Scientist: The target is a GAF domain-containing protein from an unclassified Sphingomonas species. I number residues sequentially along each chain.

Target sequence: MKQRPTDRSEMYVLSDPRRADRPGMSVALLDDIAHVAVRALGVDVAVIVMNRSVATWNTARVGVATTADETATVPARRSALADLVHPVAADAAGFAFYAATPVRDISGLRIGTLAILSRQPRAISEEDLVTFRKIATIVEQSR
Starting nanobody, the first incumbent: DVQLQASGGGSVQAGGSLRLSCVASQNTPRINFMGWYRQVPGSQRERVALILLGYTLYAGSVEGRFTISRDNAKNSIYLQMNNLKPEDSAVYYCRAFSDQFYWGQGTQVTVSS

The two are predicted to dock like this:
Amino acid sequence: MKQRPTDRSEMYVLSDPRRADRPGMSVALLDDIAHVAVRALGVDVAVIVMNRSVATWNTARVGVATTADETATVPARRSALADLVHPVAADAAGFAFYAATPVRDISGLRIGTLAILSRQPRAISEEDLVTFRKIATIVEQSR
Amino acid sequence: DVQLQASGGGSVQAGGSLRLSCVASQNTPRINFMGWYRQVPGSQRERVALILLGYTLYAGSVEGRFTISRDNAKNSIYLQMNNLKPEDSAVYYCRAFSDQFYWGQGTQVTVSS
């Protein structure tokens, strides 16, 4: 694990996250961005969790992509993949590589997390970090 | 601010072709995302094709028939639409990201059987 943001990554809203697919355009875009992250960075999973506000955490939109052909859009699978944004869950699920970065609004407030995961150990190059930050910037503007 | 102008829509018979164009008002080298979306009345806009960080993605329903391309010198993207079907009828919108997301005006595509 080369990178692990820990400030908000372990806060998990279990009680009633709103369905992330309700603004359909935004969820579809997050899935597209996650798909590109998987391809561009050569990882197995990308997860994007977008929250409305830290103070009023009651809705999350989730983008997910995996190298496996399927059904990441099926609600139960989406929930299981979204949980991998948490490094403890990723470790328990057998991922050897985890990196995450906060997603922030223009004021600097954290509004989400972008995580990438691989089942194989790997290093992350300086060029990969640039690509990872570019992807996060696009996510920051997708809300 | 980026303004996007889409054109090239029209009416065509099934099996025909159309080419949509979208011109950005500002420097496209800083645009990391450009794409085409479509909307039929009563539905949400759906992604048709996009270029994101040099990678292309297509809706499954158009893959193999539509091709997105980019011409940075003209600040433009294109959607070549071949073998058009009646279900491709929609208002088509281009979208871009530079410092934020922008939408273009829609252009109507109508495919008759």

The structures and binding effects we discuss are all computed, with a model judging each interface, and none is measured.

Round one puts leucine in place of Phe101, in the binder's CDR3 loop. Phe101 packs against the target's Leu29, Gln141 and Ser142. Can I order this mutation without worrying about losing binding?

Colleague: No, binding likely drops, and by a large margin. The model finds no dependable placement for Leu101, so its new contacts can't be read. Perhaps leucine, lacking the flat aromatic ring, can't cover the same mixed surface. The starting design remains the incumbent.

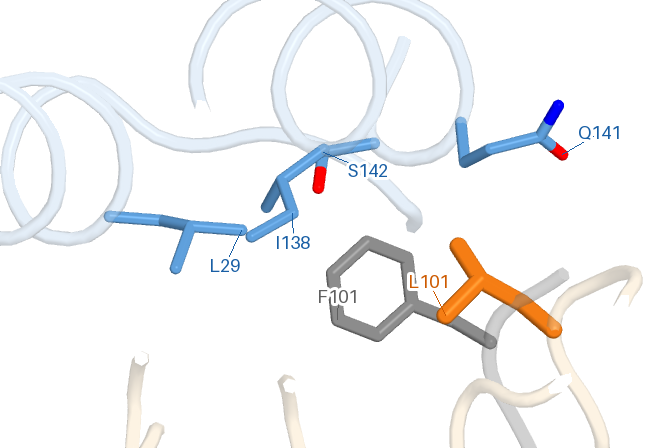
Leucine in place of Phe101, with the old side chain in gray, the new one in orange and target residues Leu29, Ile138, Gln141 and Ser142 in blue. In every panel, a dashed line is a polar contact in that particular model; only those that persist from model to model count as bonds in the text.

Scientist: Round two pairs two CDR2 mutations: serine in place of Tyr55 and glutamine in place of Leu57. Tyr55 lies on the target's Val36, Arg39 and Ala40, while Leu57 sits against Asp32, His35 and Val36. Does the double variant gain or lose affinity compared with the incumbent?

Colleague: It is predicted to lose affinity, heavily. Neither new side chain is placed with confidence. A likely reason is that serine is too small to replace a tyrosine ring and glutamine is more polar than leucine, but the pair can't tell us which change hurts more. The incumbent stays.

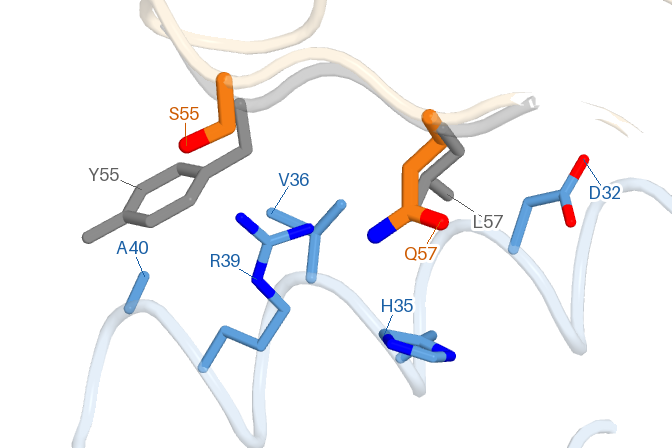
Serine in place of Tyr55 and glutamine in place of Leu57, laid onto the earlier design's pose, near target residues Asp32, His35, Val36, Arg39 and Ala40.

Scientist: Next, tyrosine in place of Phe33, in CDR1. Phe33 packs on the target's Leu29. How would you categorise it: affinity-enhancing, affinity-reducing or affinity-neutral?

Colleague: Affinity-reducing, by prediction. The new side chain has no trustworthy position. The two residues differ only by a hydroxyl, so the inference is that this polar group is unwelcome beside greasy Leu29. Phe33 stays in the incumbent.

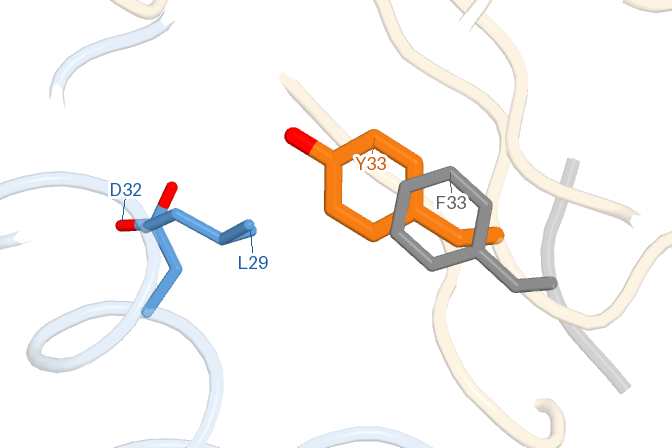
Tyrosine in place of Phe33, with target residues Leu29 and Asp32.

Scientist: Round four changes Phe33 again, this time to alanine, together with lysine in place of Arg95 in CDR3. Arg95 only grazes the target's Met25 and Leu29. Can I order that pair without worrying about binding?

Colleague: No, a large drop is expected. Neither replacement is reliably placed. Alanine removes nearly all of the side chain that covers Leu29, which probably matters, but the lysine may contribute too; this round can't separate them. The incumbent is still the starting design.

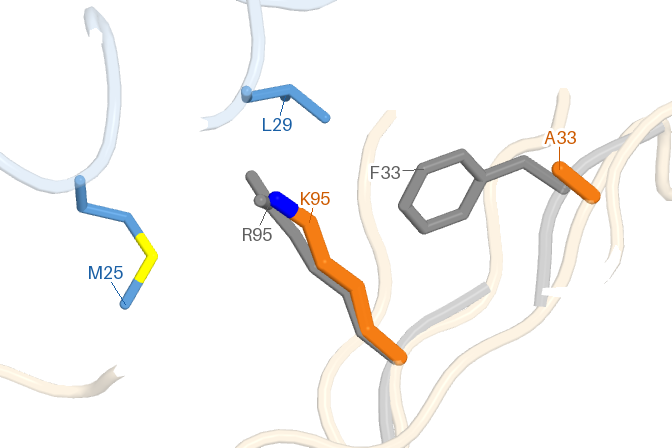
Alanine in place of Phe33 and lysine in place of Arg95, laid onto the earlier design's pose, near target residues Met25 and Leu29.

Scientist: Back to Phe101, which packs on the target's Leu29, Gln141 and Ser142. Does threonine there gain or lose affinity?

Colleague: It loses affinity in the model, though less severely than leucine did. Threonine's position is uncertain. It is smaller than phenylalanine and has no ring, so it probably covers less of the target. Leucine is the greasier of the two yet fares worse, so greasiness alone doesn't explain this position. No change to the incumbent.

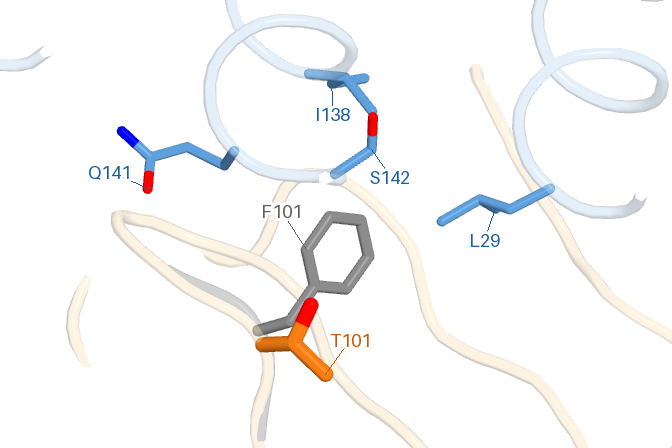
Threonine in place of Phe101, laid onto the earlier design's pose, near target residues Leu29, Ile138, Gln141 and Ser142.

Scientist: Now methionine in place of Leu52, in CDR2. Leu52 packs on Ile33 and Val36 of a target helix. Which category?

Colleague: Affinity-enhancing, as predicted. Met52 keeps both contacts and adds Ile138, from another helix. The longer, still greasy side chain plausibly reaches farther across this hydrophobic patch. The mutation is carried forward, so the incumbent now has Met52.

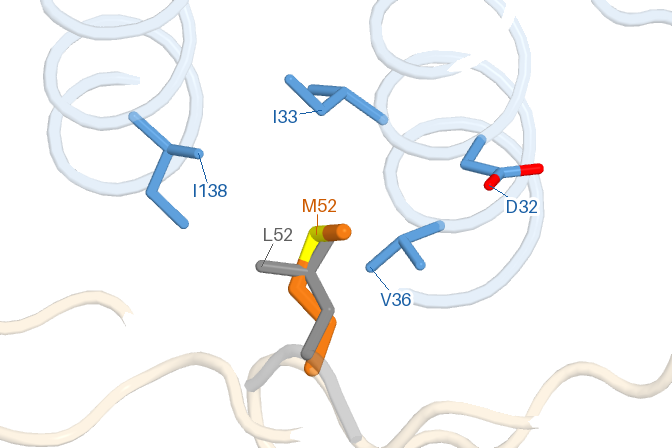
Methionine in place of Leu52, with target residues Asp32, Ile33, Val36 and Ile138.

Scientist: On that background, take lysine in place of Leu57, the CDR2 residue resting on the target's Asp32, His35 and Val36. Can I order it without losing binding?

Colleague: No, the prediction is a drop. Lys57 forms a salt bridge with Asp32 and still packs on His35, but its contact with Val36 is gone. Here, the new charge pairing apparently doesn't repay the lost greasy contact. Leu57 stays in the incumbent.

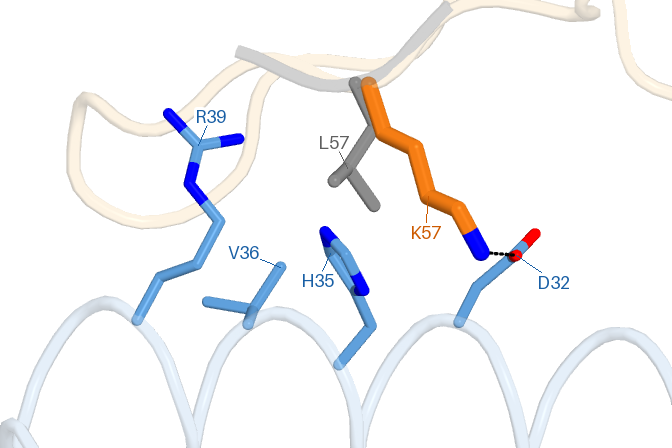
Lysine in place of Leu57, with target residues Asp32, His35, Val36 and Arg39.

Scientist: Asparagine in place of Thr56, also in CDR2. The backbone of Thr56 hydrogen-bonds to the target's Arg39. Would this variant gain or lose affinity?

Colleague: It loses a great deal of predicted affinity. Yet the backbone hydrogen bond to Arg39 survives, and Leu53 even picks up Val36. The one listed loss is distant: Trp103 no longer packs on the target's Met25. These contacts don't convincingly explain so large a fall. The incumbent keeps Thr56.

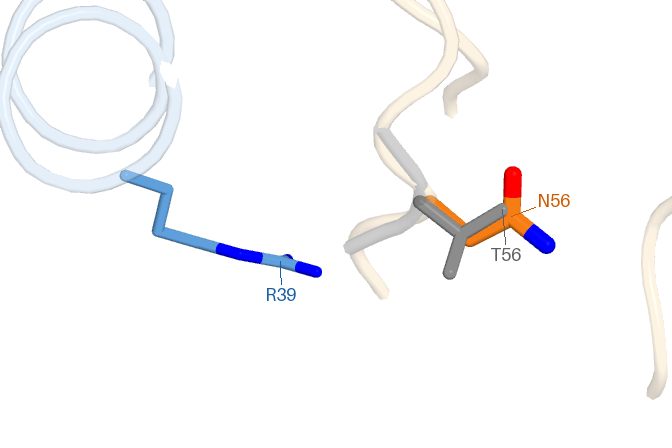
Asparagine in place of Thr56, with target residue Arg39.

Scientist: Round nine puts phenylalanine in place of Arg95, which lightly touches the target's Leu29. Enhancing, reducing or neutral?

Colleague: Affinity-reducing, the model says. Phe95 makes no lasting contact, and the whole pose shifts. Asn32 gains a hydrogen bond to Gln141 and Phe97 reaches Ser142, but Phe101 loses its packing on both of those target residues. That disturbance of Phe101 may be the cost. The incumbent is unchanged.

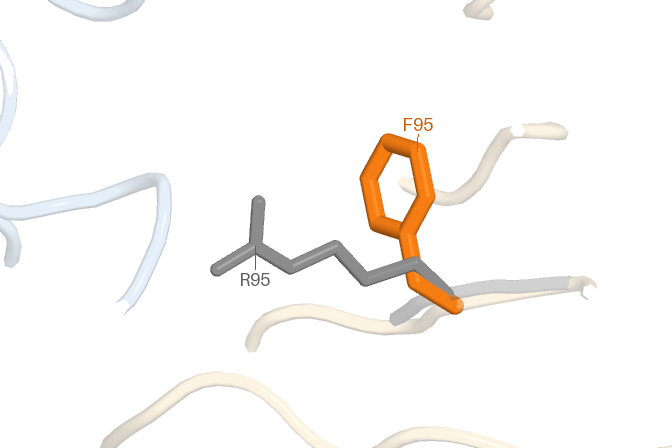
Phenylalanine in place of Arg95, with the old binder laid onto the new pose; no target residue is close enough to be drawn.

Scientist: Phenylalanine in place of Tyr55, then. The tyrosine packs on the target's Val36, Arg39 and Ala40. Can I order it safely?

Colleague: Yes, binding should hold steady. Phe55 packs on the same three residues. The ring stays and only the hydroxyl goes, which suggests that the hydroxyl adds little here. With no predicted gain, the incumbent keeps Tyr55.

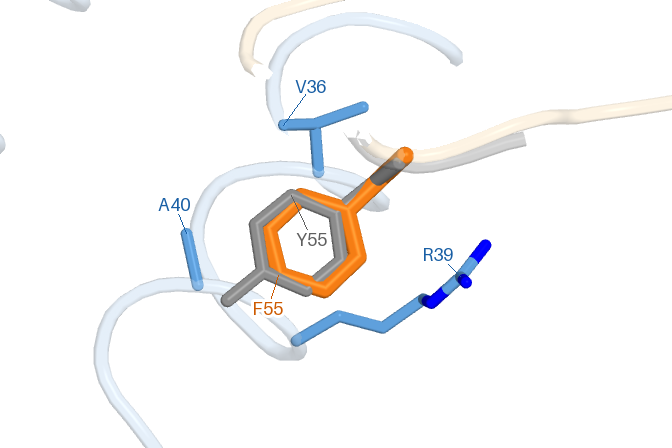
Phenylalanine in place of Tyr55, with target residues Val36, Arg39 and Ala40.

Scientist: Arg95 again, with its slight touch on Leu29. Does isoleucine in its place gain or lose affinity against the incumbent?

Colleague: It is expected to lose affinity. Ile95 has no lasting contact with the target. So little contact was there to lose that the interface hardly explains the result; all I can add is that phenylalanine and isoleucine both remove the positive charge, and both rank lower. Arg95 stays.

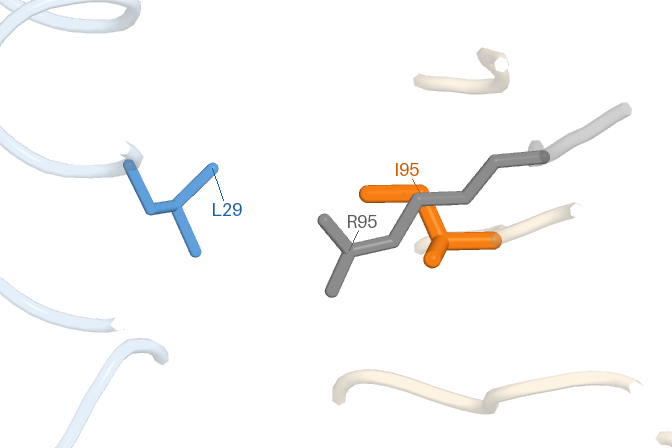
Isoleucine in place of Arg95, with target residue Leu29.

Scientist: Glutamine in place of Phe97, in CDR3. That phenylalanine packs on the target's Ile138 and Gln141. How do you categorise it?

Colleague: Affinity-enhancing, in prediction. Gln97 gives up Ile138 but both packs on and hydrogen-bonds to Gln141, and the backbone of neighbouring Ser98 gains a hydrogen bond to Gln141 as well. A polar side chain probably suits this polar partner better than a greasy ring. The incumbent now carries Met52 and Gln97.

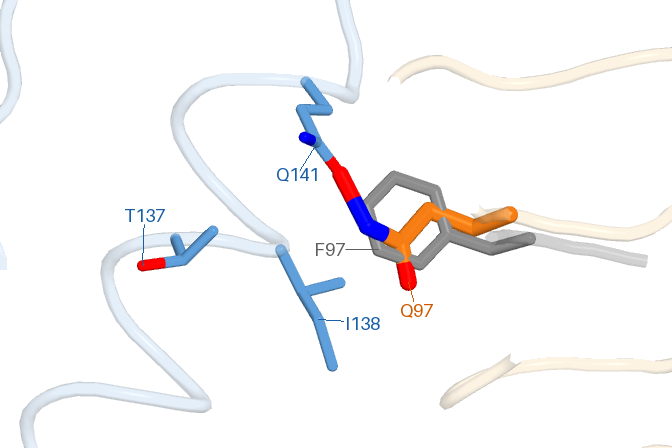
Glutamine in place of Phe97, with target residues Thr137, Ile138 and Gln141.

Scientist: Serine in place of Leu53, in CDR2. Leu53 packs on the target's Lys134, Ile135 and Ile138. Can I order that without worry?

Colleague: No, binding likely falls sharply. The model can't place Ser53 with confidence. Serine is small and polar, so it presumably can't fill in against the two isoleucines. The incumbent keeps Leu53.

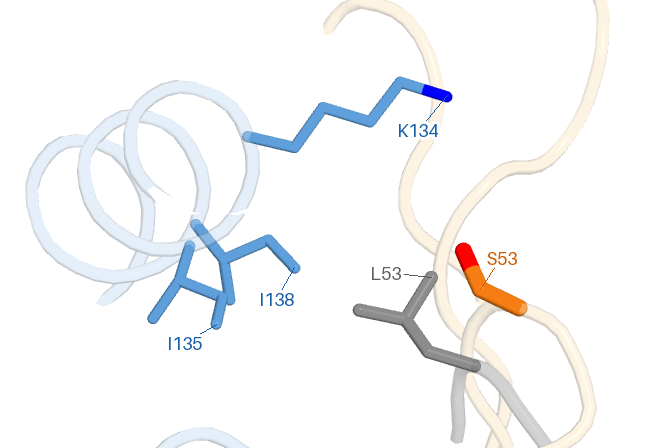
Serine in place of Leu53, with target residues Lys134, Ile135 and Ile138.

Scientist: And lysine in place of Leu53, facing those same three residues? It has more length than serine. Gain or loss?

Colleague: A loss of affinity, again large in the model. Lys53 has no reliable position either. Its positive charge would sit near the target's own Lys134 and beside greasy isoleucines, a plausible reason for the fall. Leu53 stays.

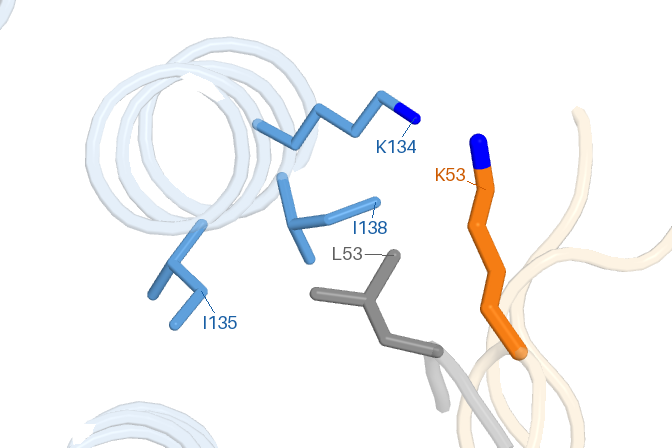
Lysine in place of Leu53, with target residues Lys134, Ile135 and Ile138.

Scientist: Aspartate in place of Tyr55, which covers Val36, Arg39 and Ala40. Which category?

Colleague: Affinity-reducing, with a large predicted effect. Asp55 merely brushes Val36 and Ala40, and no contact with Arg39 remains despite the opposite charges. The binder's Arg47 adds packing on Asp32, without rescuing the design. The likely problem is the loss of the broad ring. The incumbent is unchanged.

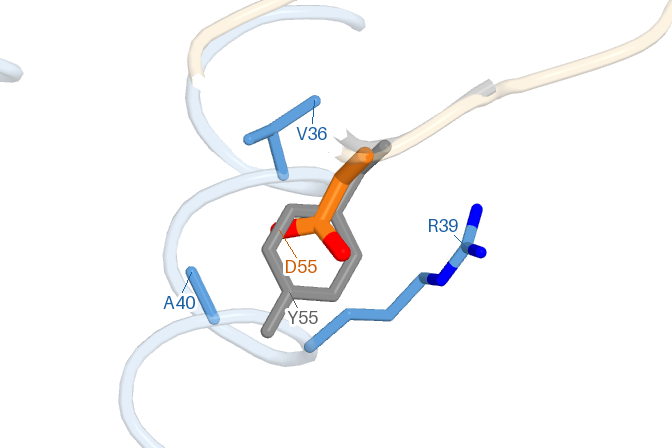
Aspartate in place of Tyr55, with target residues Val36, Arg39 and Ala40.

Scientist: Let me repeat phenylalanine in place of Tyr55, now that the incumbent has Gln97. Tyr55 still packs on Val36, Arg39 and Ala40. Can I order it without losing binding?

Colleague: Yes, binding should hold steady on this background too. Phe55 keeps all three contacts, again suggesting that the ring matters more than the hydroxyl. It offers no predicted advantage, so Tyr55 stays.

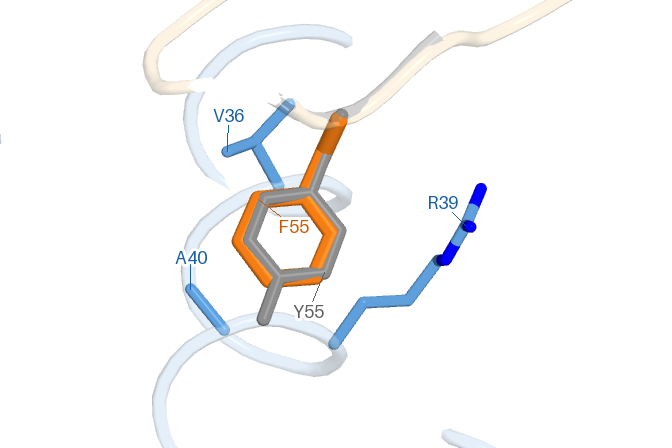
Phenylalanine in place of Tyr55 on the newer background, with target residues Val36, Arg39 and Ala40.

Scientist: Another pair: serine in place of Pro29 in CDR1, which has no lasting target contact, and lysine in place of Leu57, which packs on Asp32, His35 and Val36. Gain or loss against the incumbent?

Colleague: It gains affinity, by prediction. Lys57 packs on Asp32 and His35, while Ser29 still touches nothing steadily. Elsewhere, Met52 adds Ile135, Arg95 forms a salt bridge with the target's Asp21, and Trp103 hydrogen-bonds to Asp21. Those added contacts may explain the gain. Lysine at 57 ranked lower before Gln97 was present and without Ser29, so neither mutation can take the credit alone. Both go forward, joining Met52 and Gln97.

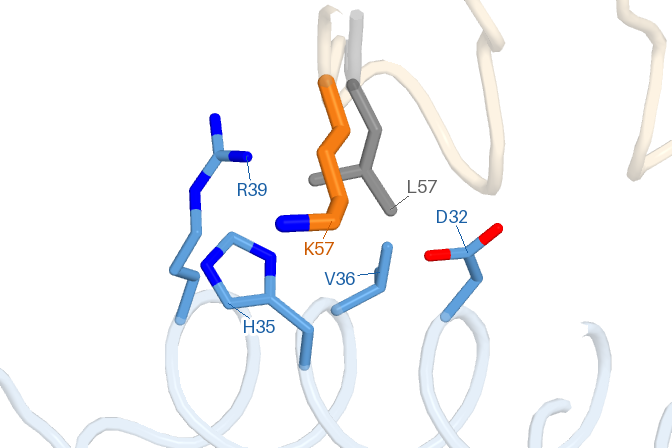
Lysine in place of Leu57, from the variant that also has serine in place of Pro29, with target residues Asp32, His35, Val36 and Arg39.

Scientist: Leucine in place of Phe33, which packs on Leu29. Enhancing, reducing or neutral?

Colleague: Affinity-reducing, and strongly so in the model. Leu33 just skims Leu29 and Ile138, and the pose shifts. Gln97 gains contacts with Ser142 and a hydrogen bond to the backbone of Ile138, but Arg95 loses its salt bridge with Asp21, Met52 loses Ile135 and Arg45 loses Met25. Leucine, without the ring, probably can't hold the surface as phenylalanine does. Phe33 stays.

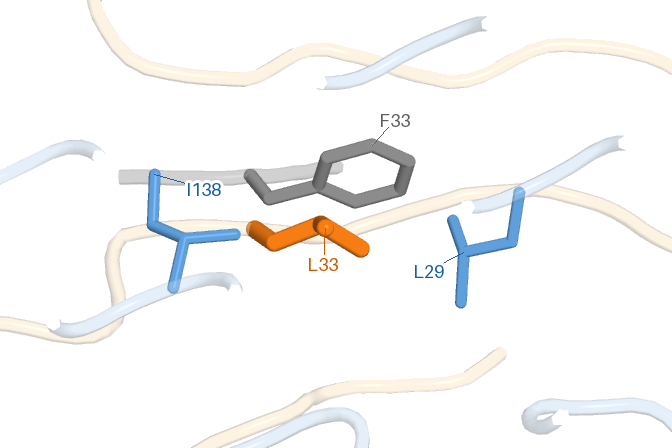
Leucine in place of Phe33, with target residues Leu29 and Ile138.

Scientist: So which design stands at the end?

Colleague: The incumbent with Ser29, Met52, Lys57 and Gln97, which is predicted to bind far better than the starting design.

Final sequence: DVQLQASGGGSVQAGGSLRLSCVASQNTSRINFMGWYRQVPGSQRERVALIMLGYTKYAGSVEGRFTISRDNAKNSIYLQMNNLKPEDSAVYYCRAQSDQFYWGQGTQVTVSS

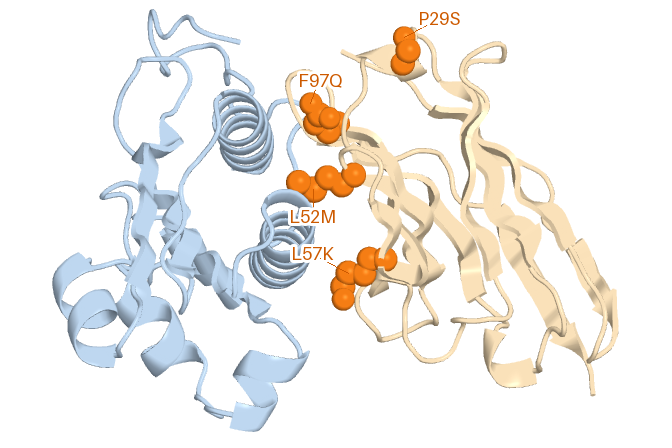
The whole final complex, with the target in pale blue, the binder in pale orange and the side chains that differ from the start as orange spheres.

Scientist: What does this target want from a binder?

Colleague: The predictions favor a greasy CDR2 centre. Methionine at 52 spans Ile33, Val36, Ile135 and Ile138, and leucine at 53 covers Ile135 and Ile138 beside Lys134; avoid serine or lysine at 53. Position 55 needs an aromatic ring, tyrosine or phenylalanine, over Val36, Arg39 and Ala40. Aspartate there is predicted to cost a lot, and serine also fell, though only alongside a change at 57.

Keep phenylalanine at 33 and 101. Every replacement tried at either position ranks lower, although alanine at 33 came with a change at 95. Even a close relative such as tyrosine at 33 is disfavored.

Around the greasy patch, match polarity and charge. Glutamine at 97 suits Gln141. Arginine at 95 is worth keeping, since it can pair with Asp21; phenylalanine and isoleucine both rank lower there, and lysine was tried only beside alanine at 33. Lysine at 57 sits well near Asp32 and His35 in the final design, but its benefit is shown only together with serine at 29. Keep threonine at 56 too, though the contacts don't show why asparagine fares so badly.

Arg47, which forms a salt bridge with Asp32, and Trp103, which meets Met25 and Asp21, also support the final interface. Neither was varied, so how much they matter remains open.